A largely nonpolar protein surface bordered by charged side chains poses a twofold chemical problem: a binder must fill its hollows closely while offering suitable partners to any polar groups it shields from water. The DUF1266 domain-containing protein of Brevibacillus laterosporus presents such a site, built from helices and adjoining loops. All structures here are models, and every gain, loss or unchanged result is estimated by computation, not measured.

Target sequence: MYLNTENWGIENKEDLLQSLQWLSKEGHRHSFDEMKFFLSTLSERDQLHYIESIPKTSEKYRDYRIVKAYMDRLPLAGIAAWDWGRYANLCRKGAFVGYLSDDEALKLAKQVAVIAQQQYSSWQGFGTSFLIGRQFWWAQTTSESAEKMARFARNLILHPNSLWNQLDWNLPLE

Starting binder, a 63-residue minibinder: MSKLEKEYKEFIKLAKKRKFSKRNLKKLKEELSKIVEVVKDPDDEFAIIAMLAFFAIYILYMK

Predicted starting complex, target first:
């Protein structure tokens, strides 16, 4: 049986567990954080100079432009919410295809949820960080796509009448 | 049925399993229906599904 969730190419339980381990230990946040840390050692002027020296057709240029745009507007956990949200989805899908029992999937998903509770202070912080992580992950992101996802997040997470705002972020997960 | 519509039904089933009130089920259904109406890009579907899967953990612990 083949699980092709979010282009992972997972063919068995071992592939699934490797993907979960990568999201847990590294993820896309690793590359984002390395770029942020490097830029943080430079003055604003030198940050811009460095970025504009990168070929503008390169993925590296796009990546640094996104890091620079958001690095000072994210909580310390940065874009980890993207990696942990994808981790939880893989756990759920792994249970649906039979690579994980329901108990295994819940246990694994709770591990990242506990970390997310510690590293983010609200649904808003988690949700905005998740969407910025998606923008960093998706090389062909446009302003239109980013605006659409921002409106989605507003309606799902930020609207005061949303069901999701009735869930306490600090709900004990144990 | 689209991928997002299938995921919508799974989230509704999960909320029923966790004994959401009829009021809360109605609200969840309305919110998910708005998302299905707006989102057509498969890449946007992946991002939304991943975010909703994370929120499902909290549904499991909601009283």
């Amino acid at each position: 049986m083949y699980l092709n969730t979010e282009n992972w190419g997972i063919e068995n339980k071992e592939d699934l567990l490797q993907s979960l381990q990568w999201l847990s230990k590294e993820g896309h946040r690793h590359s984002f954080d390395e770029m942020k840390f490097f830029l943080s050692t430079l003055s604003e002027r030198d940050q811009l100079h460095y970025i504009e020296s990168i070929p503008k057709t390169s993925e590296k240029y796009r990546d640094y432009r996104i890091v620079k745009a958001y690095m000072d507007r994210l909580p310390l956990a940065g874009i980890a919410a993207w990696d942990w949200g994808r981790y939880a989805n893989l756990c759920r899908k792994g249970a649906f295809v039979g690579y994980l029992s329901d108990d295994e999937a819940l246990k694994l998903a709770k591990q990242v949820a506990v970390i997310a509770q510690q590293q983010y202070s609200s649904w808003q912080g988690f949700g905005t960080s998740f969407l910025i992580g998606r923008q960093f992950w998706w090389a062909q992101t446009t302003s239109e796509s980013a605006e659409k996802m921002a409106r989605f997040a507003r309606n799902l997470i930020l609207h005061p009448n949303s069901l999701w705002n009735q869930l306490d972020w600090n709900l004990p997960l144990e | 049925m689209s991928k997002l519509e299938k995921e919508y039904k799974e989230f509704i089933k999960l909320a029923k399993k966790r004994k959401f009130s009829k009021r809360n089920l109605k609200k969840l259904k309305e919110e998910l229906s708005k998302i299905v109406e707006v989102v057509k890009d498969p890449d946007d579907e992946f991002a939304i599904i991943a975010m909703l899967a994370f929120f499902a953990i909290y549904i499991l612990y909601m009283k």

The binder lays its third helix along the site, with its first two helices contributing at the edges. Each step modifies the running best, initially this starting design, and is compared with it.

## Step 1: Positions 48, 51 and 54

Ile48Ser, Met51Trp and Phe54Gln together are predicted to impair binding. All three original residues make nonpolar contacts on the third helix: Ile48 with target Met149 and Phe152, Met51 with target Phe130 and its neighbours, and Phe54 with a pocket including target Trp84, Trp123 and Phe126. The variant cannot be placed reliably, so added polarity and added bulk both remain possible causes.

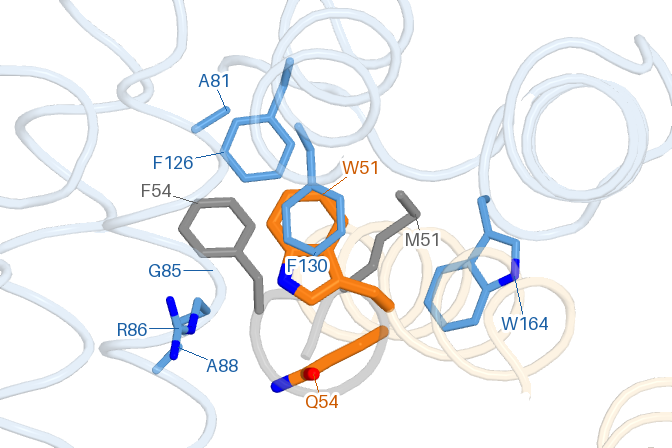
Phe54Gln and Met51Trp overlaid on the earlier pose near target Phe126, Phe130 and Trp164, with old side chains gray, new ones orange and target residues blue. In every panel, a dashed line is a polar contact in that particular model; the text follows the consensus of the predictions, so the two can differ.

## Step 2: Position 50

With Ala50Tyr, predicted affinity falls. The alanine methyl rests against target Phe130, probably leaving too little room for a phenol ring, although no dependable model of the variant confirms a clash.

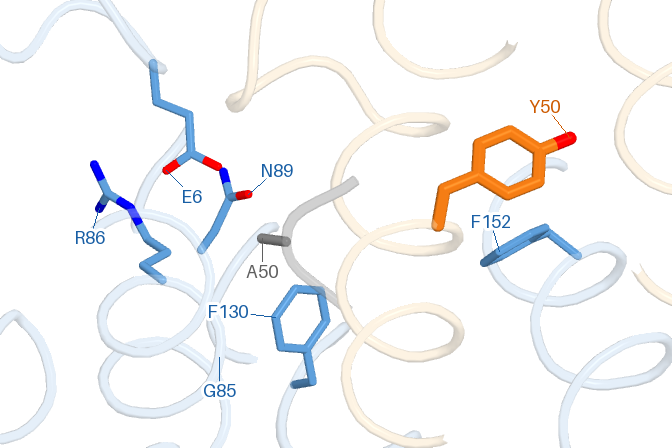
Ala50Tyr overlaid on the earlier pose, with target Gly85, Arg86, Asn89 and Phe130.

## Step 3: Positions 49, 57 and 62

Ile49Arg, Ile57Tyr and Met62Ser come out behind in the prediction. Binder Ile49 grazes target Asn89 and Arg92, Ile57 meets target Ala109 and Ala113, and Met62 touches target Leu167. Charge repulsion, crowding and lost nonpolar contact are the respective risks, and the uncertain binding mode cannot distinguish them.

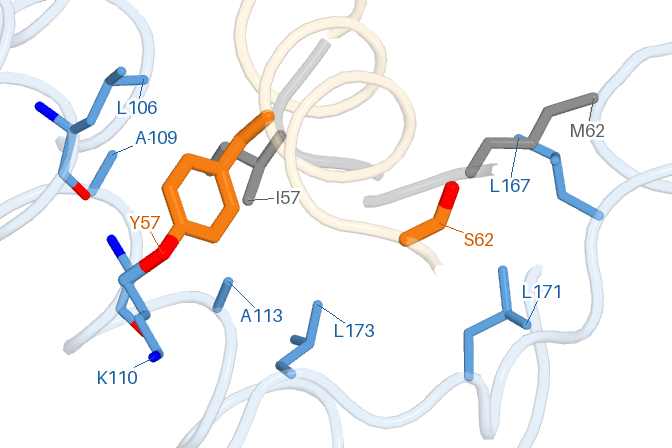
Ile57Tyr and Met62Ser, with target Ala109, Ala113 and Leu167.

## Step 4: Position 7

Predicted binding is weaker with Glu7Leu. On the first helix, the glutamate forms salt bridges with target Arg92 and Lys93. Leucine cannot pair with either, which may explain why the model finds no convincing placement.

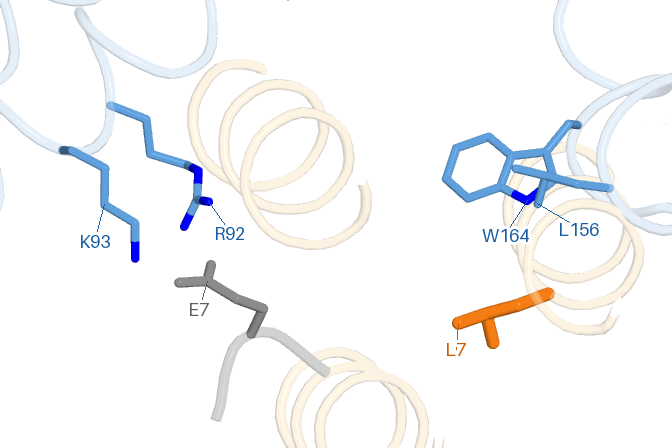
Glu7Leu overlaid on the earlier pose, with target Arg92 and Lys93.

## Step 5: Position 57

Ile57Glu makes the design less likely to bind, by the model, and leaves its position uncertain. Isoleucine covers the methyl groups of target Ala109 and Ala113. A carboxylate there would presumably shed water with little compensation.

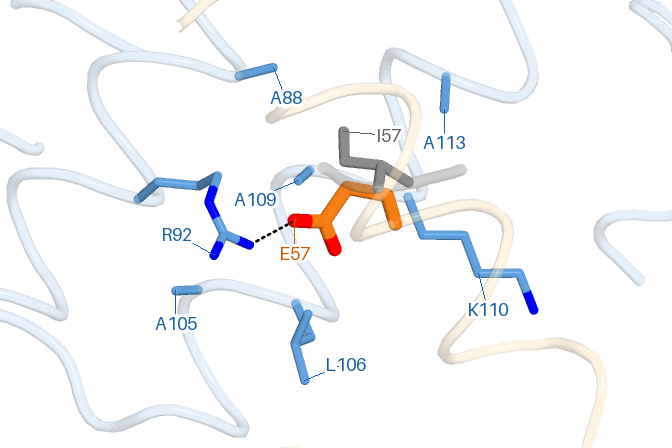
Ile57Glu, with target Ala109, Lys110 and Ala113.

## Step 6: Positions 31, 54 and 60

Predicted affinity drops with Glu31Arg, Phe54Trp and Leu60Glu. Glu31, on the second helix, only brushes the target, whereas Phe54 fills the aromatic pocket and Leu60 contacts target Leu106. An oversized indole or a charge against that leucine could be responsible, but no reliable complex emerges to implicate either.

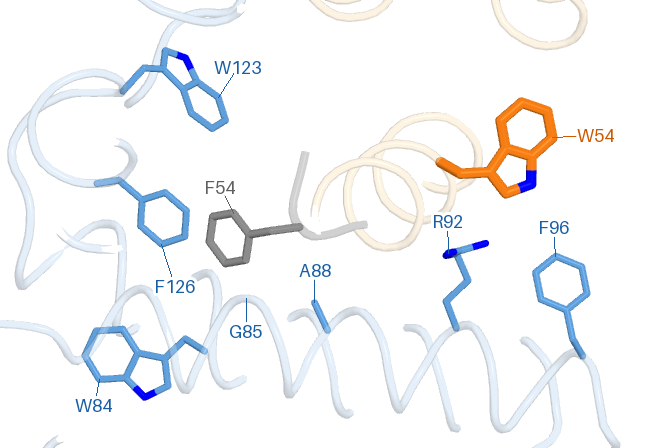
Phe54Trp overlaid on the earlier pose, with target Trp84, Trp123 and Phe126.

## Step 7: Position 58

Tyr58Ser is predicted to impair binding. The tyrosine ring lies among target Trp123, Trp169, Leu171 and Leu173. The variant's placement is unresolved, but serine is probably too short and polar to occupy this hollow.

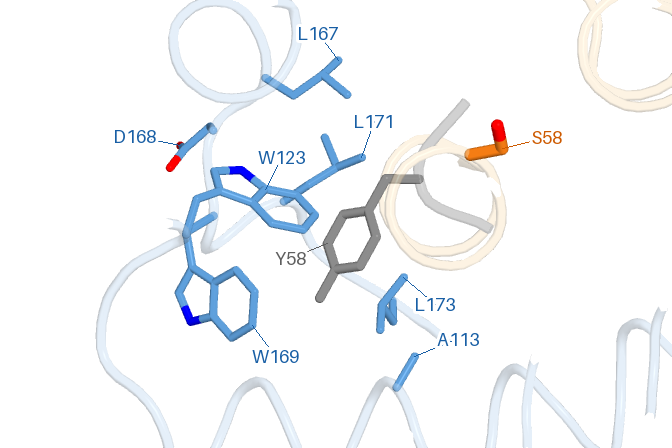
Tyr58Ser, with target Trp123, Trp169, Leu171 and Leu173.

## Step 8: Position 52

Leu52Met comes out behind in the prediction. Leucine sits against target Trp164, and methionine is similarly nonpolar but unbranched and more flexible. Shape may therefore matter, though without a trustworthy structure the contacts offer no firm explanation.

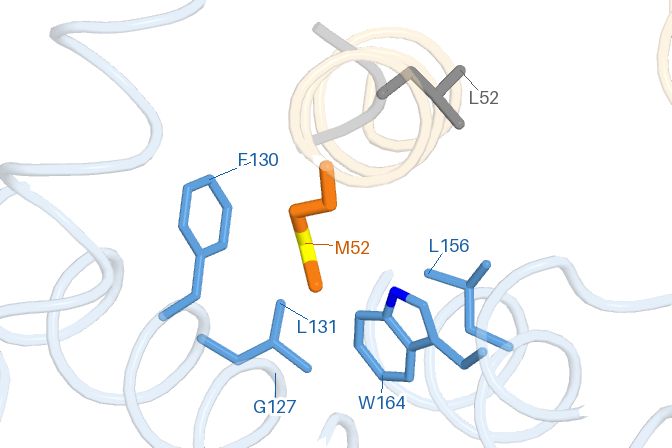
Leu52Met, with target Phe130, Leu156 and Trp164.

## Step 9: Position 7

With Glu7Arg, predicted binding is weaker and the binding mode uncertain. A positive charge replaces the partner of target Arg92 and Lys93. Since neutral leucine also falls behind, the simplest inference is that the carboxylate itself matters.

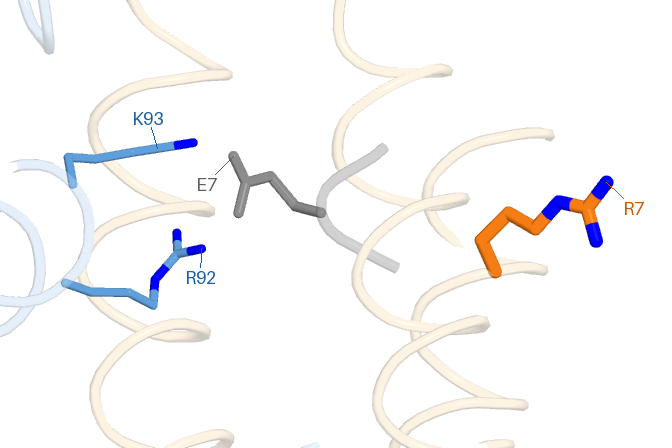
Glu7Arg overlaid on the earlier pose, with target Arg92 and Lys93.

## Step 10: Positions 31, 50 and 54

Glu31Ser, Ala50Asn and Phe54Ile lower predicted affinity. Besides shortening a peripheral residue, they replace the methyl facing target Phe130 with an amide and remove the ring from the aromatic pocket. Either change could disturb packing, but the complex is too uncertain to apportion the loss.

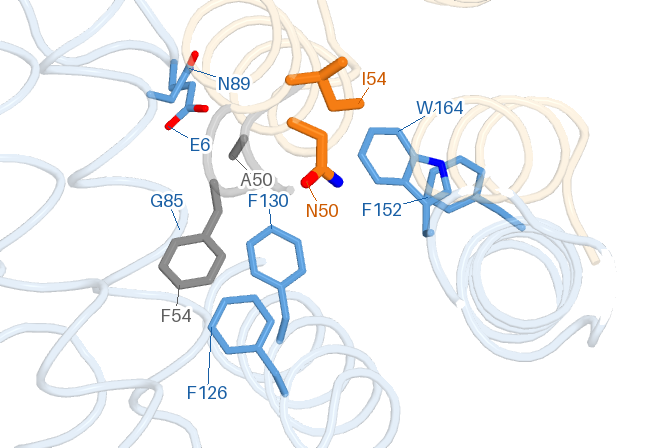
Phe54Ile and Ala50Asn overlaid on the earlier pose, with target Gly85, Phe126 and Phe130.

## Step 11: Position 54

Phe54Tyr leaves the design less likely to bind, by the model. The phenylalanine is enclosed by target aromatics and by the small target residues Gly85, Ala88, Ala113 and Ala116. One added hydroxyl is enough to lose a credible placement, suggesting a pocket with little spare room or tolerance for polarity.

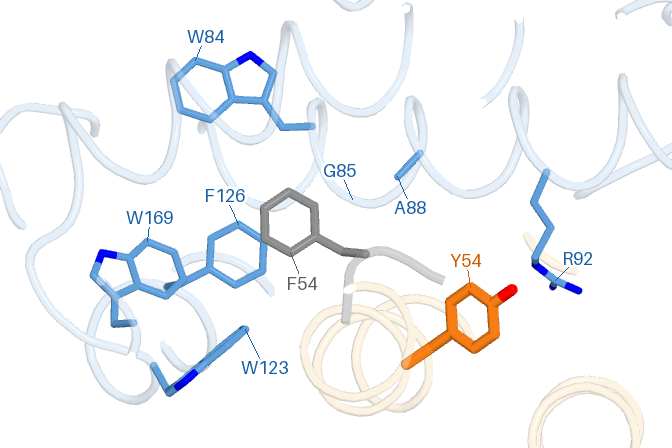
Phe54Tyr overlaid on the earlier pose, with target Trp84, Ala88, Trp123 and Phe126.

## Step 12: Position 58

Tyr58Phe is predicted to improve binding greatly. The ring keeps its contacts with target Trp123, Trp169, Leu171 and Leu173 and adds target Gln117. The tyrosine hydroxyl had no modelled hydrogen bond to the target, so removing it plausibly avoids burying an unpaired polar group while preserving the bulk that serine lacks.

The gain comes despite losses elsewhere: binder Asp43 no longer hydrogen-bonds to target Trp138, and binder Met51 and Leu60 part from target Leu131 and Leu106, respectively. This variant becomes the running best.

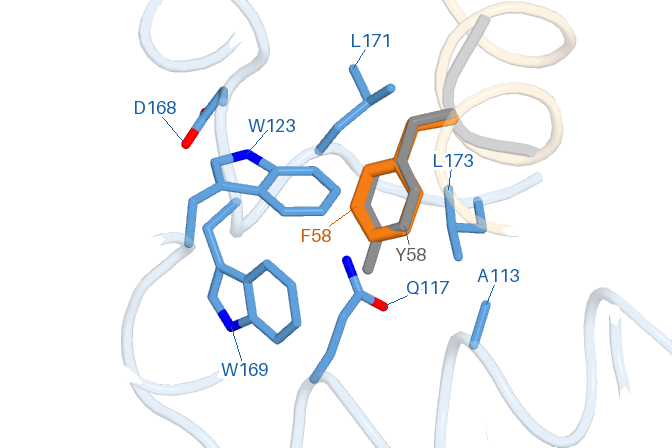
Tyr58Phe, with target Gln117, Trp123, Trp169, Leu171 and Leu173.

## Step 13: Positions 43, 47 and 61

Predicted affinity falls sharply with Asp43Asn, Ala47Gly and Tyr61Ser. Along the third helix, Asp43 touches target Trp137, Ala47 meets target Trp82 and Arg134, and Tyr61 covers target Leu106, Leu173 and Glu174. The set removes a charge and packing surface, and glycine may loosen the helix. With no secure placement, these effects remain entangled.

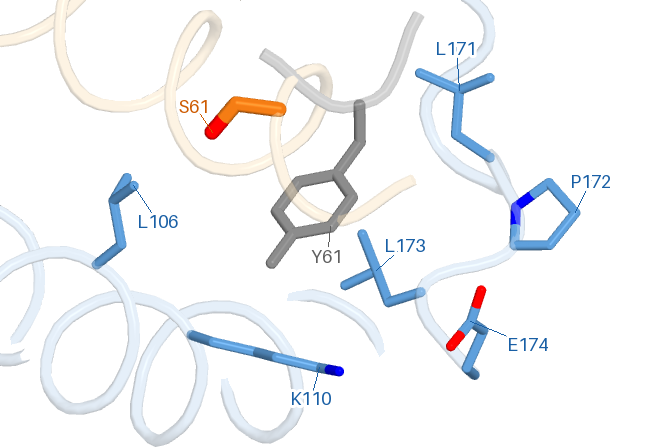
Tyr61Ser, with target Leu106, Leu173 and Glu174.

## Step 14: Positions 24, 39 and 53

Asn24Leu, Val39Gln and Ala53Leu come out far behind in the prediction. Binder Asn24 touches target Leu163 and hydrogen-bonds to target Gln166, loop residue Val39 has no persistent target contact, and Ala53 fits against target Ala88 and Asn89. A lost hydrogen bond or crowding at position 53 could contribute, but the model yields no dependable arrangement to test either.

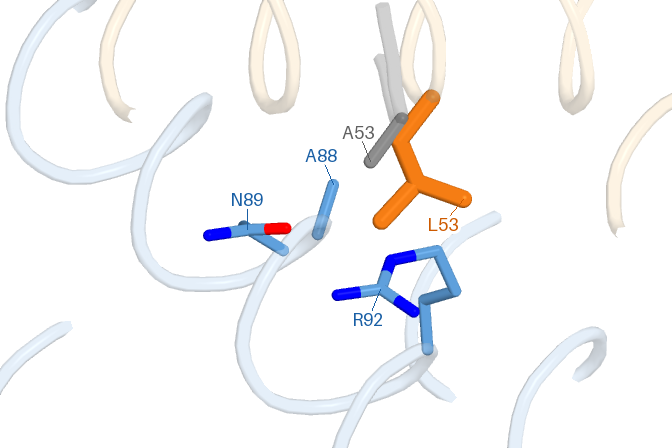
Ala53Leu, with target Ala88, Asn89 and Arg92.

## Step 15: Position 58

Predicted binding is much weaker with Phe58Trp. The indole hydrogen-bonds to the backbone of target Asp168 and Trp169 and reaches target Ala113 and Leu167, but gives up target Gln117 and Leu171. The binder shifts, and its Phe20 and Tyr61 lose target Leu167 and Glu174, respectively. The larger ring apparently fits only by displacing the binder, a cost that new hydrogen bonds do not repay.

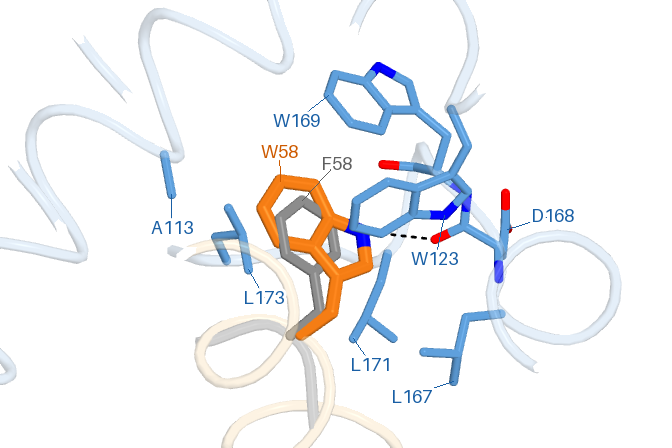
Phe58Trp, with target Trp123, Leu167, Asp168 and Trp169.

## Step 16: Positions 52, 54 and 58

Leu52Asp, Phe54Tyr and Phe58Gly make the design far less likely to bind, by the model, with no clear binding mode. They put a charge where leucine met target Trp164, restore the hydroxyl already disfavoured in step 11, and remove the ring beside target Trp169. All three plausibly damage the nonpolar core.

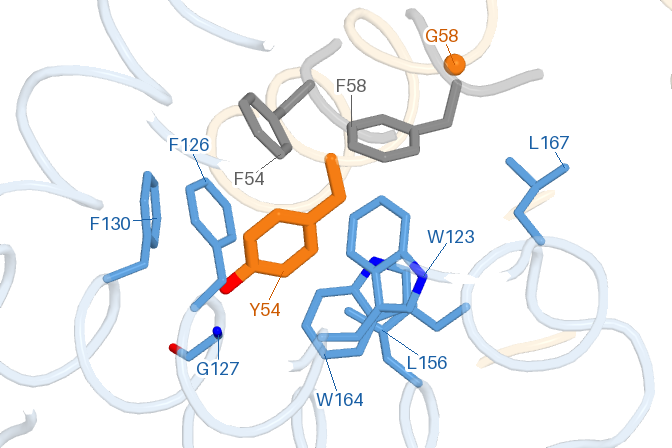
Phe54Tyr and Phe58Gly, with target Trp123, Phe126 and Trp164.

## Step 17: Position 27

With Lys27Tyr, predicted affinity rises. On the second helix, lysine touched only target Leu163. Tyrosine instead lies against target Asn155, His159, Asn161 and Ser162 and hydrogen-bonds to the Asn155 backbone. A ring with a polar tip seems to suit this polar rim.

Nearby, binder Arg23 gains contact with target Asn161, binder Asn24 hydrogen-bonds to that residue's backbone, and binder Phe20 trades target Leu167 for Leu163. The substitution joins Tyr58Phe in the running best.

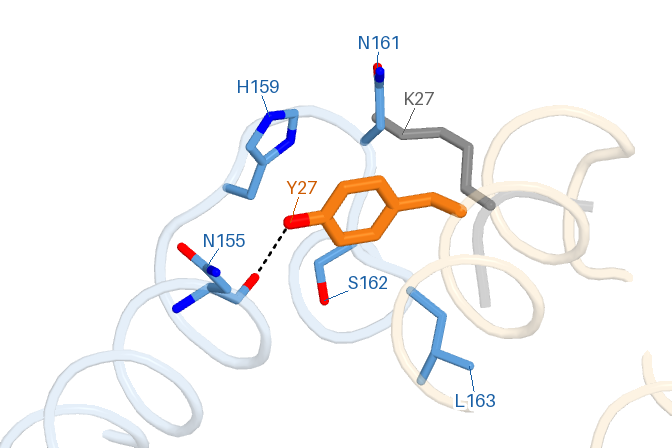
Lys27Tyr, with target Asn155, His159, Asn161 and Ser162.

## Step 18: Positions 27, 44 and 53

Tyr27His, Asp44Glu and Ala53Ser are together predicted to improve binding. Histidine packs less against target Asn155 but keeps the backbone hydrogen bond and the other rim contacts. The longer Glu44 forms a salt bridge with target Lys148 in place of Arg134, still hydrogen-bonding to target Ser145 and touching target Met149. Ser53 retains alanine's contacts and adds hydrogen bonds to target Asn89 and Arg92.

Binder Phe55 also gains target Ile157. Better polar pairing with little added bulk may explain the result, though no substitution can be credited alone. All three enter the running best.

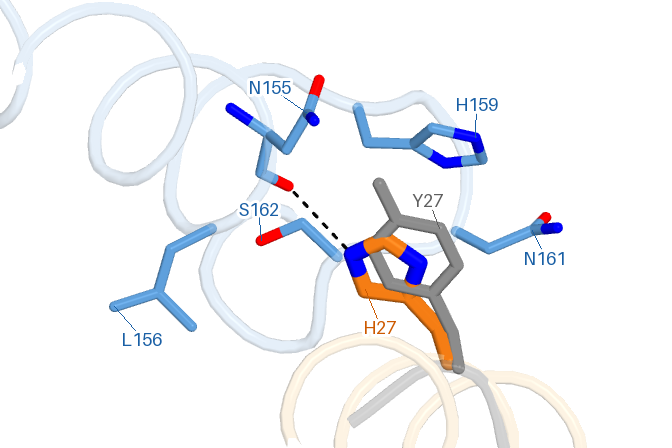
Tyr27His, with target Asn155, His159, Asn161 and Ser162.

## Step 19: Position 50

Ala50Tyr, applied to the new running best, comes out far behind in the prediction. Alanine still abuts target Phe130, and the variant again lacks a reliable placement. The same direction of effect in two backgrounds supports a local limit on size.

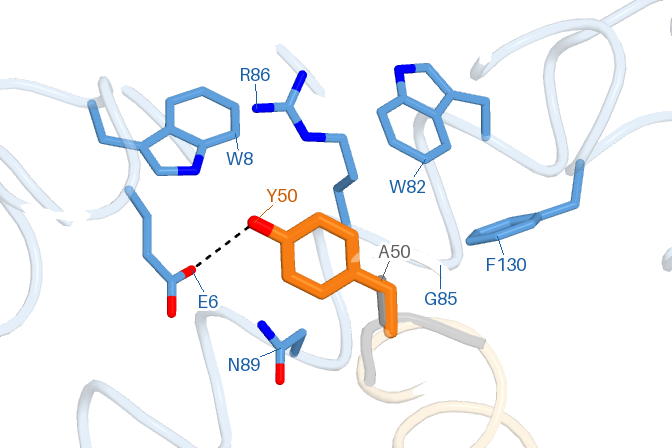
Ala50Tyr, with target Trp82, Gly85, Arg86 and Phe130.

## The resulting design

The best design overall is that of step 18, carrying Lys27His, Asp44Glu, Ala53Ser and Tyr58Phe. Its predicted binding is much stronger than the starting design's, and its interface is modelled with confidence.

Final sequence: MSKLEKEYKEFIKLAKKRKFSKRNLKHLKEELSKIVEVVKDPDEEFAIIAMLSFFAIFILYMK

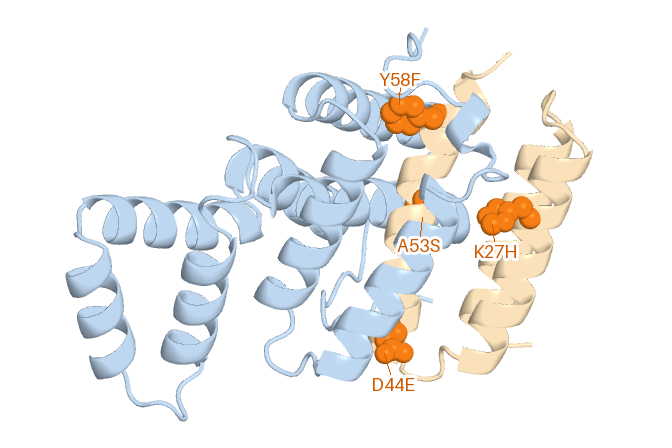
The final complex, with the target pale blue, the binder pale orange and side chains that differ from the start as orange spheres.

The predictions favor a closely fitted nonpolar core on the binder's third helix. Positions 54 and 58 call for phenylalanine on either side of target Trp123 and Trp169, with alanine at 50 against target Phe130, leucine at 52 and isoleucine at 57. Binder Ile48, Met51, Phe55 and Tyr61 extend this surface, though none is tested alone.

Around the core, the predictions favor polar groups with definite partners: glutamate at binder position 7 for target Arg92, and a hydrogen-bonding ring at 27 for the target Asn155 backbone. Glutamate at 44 and serine at 53 are supported only in combination with His27. The changes to avoid, by the model, are hydroxyls on the two core rings, enlargement at 50 or 58, a small residue at 58, a charge at 57 and loss of the acid at 7.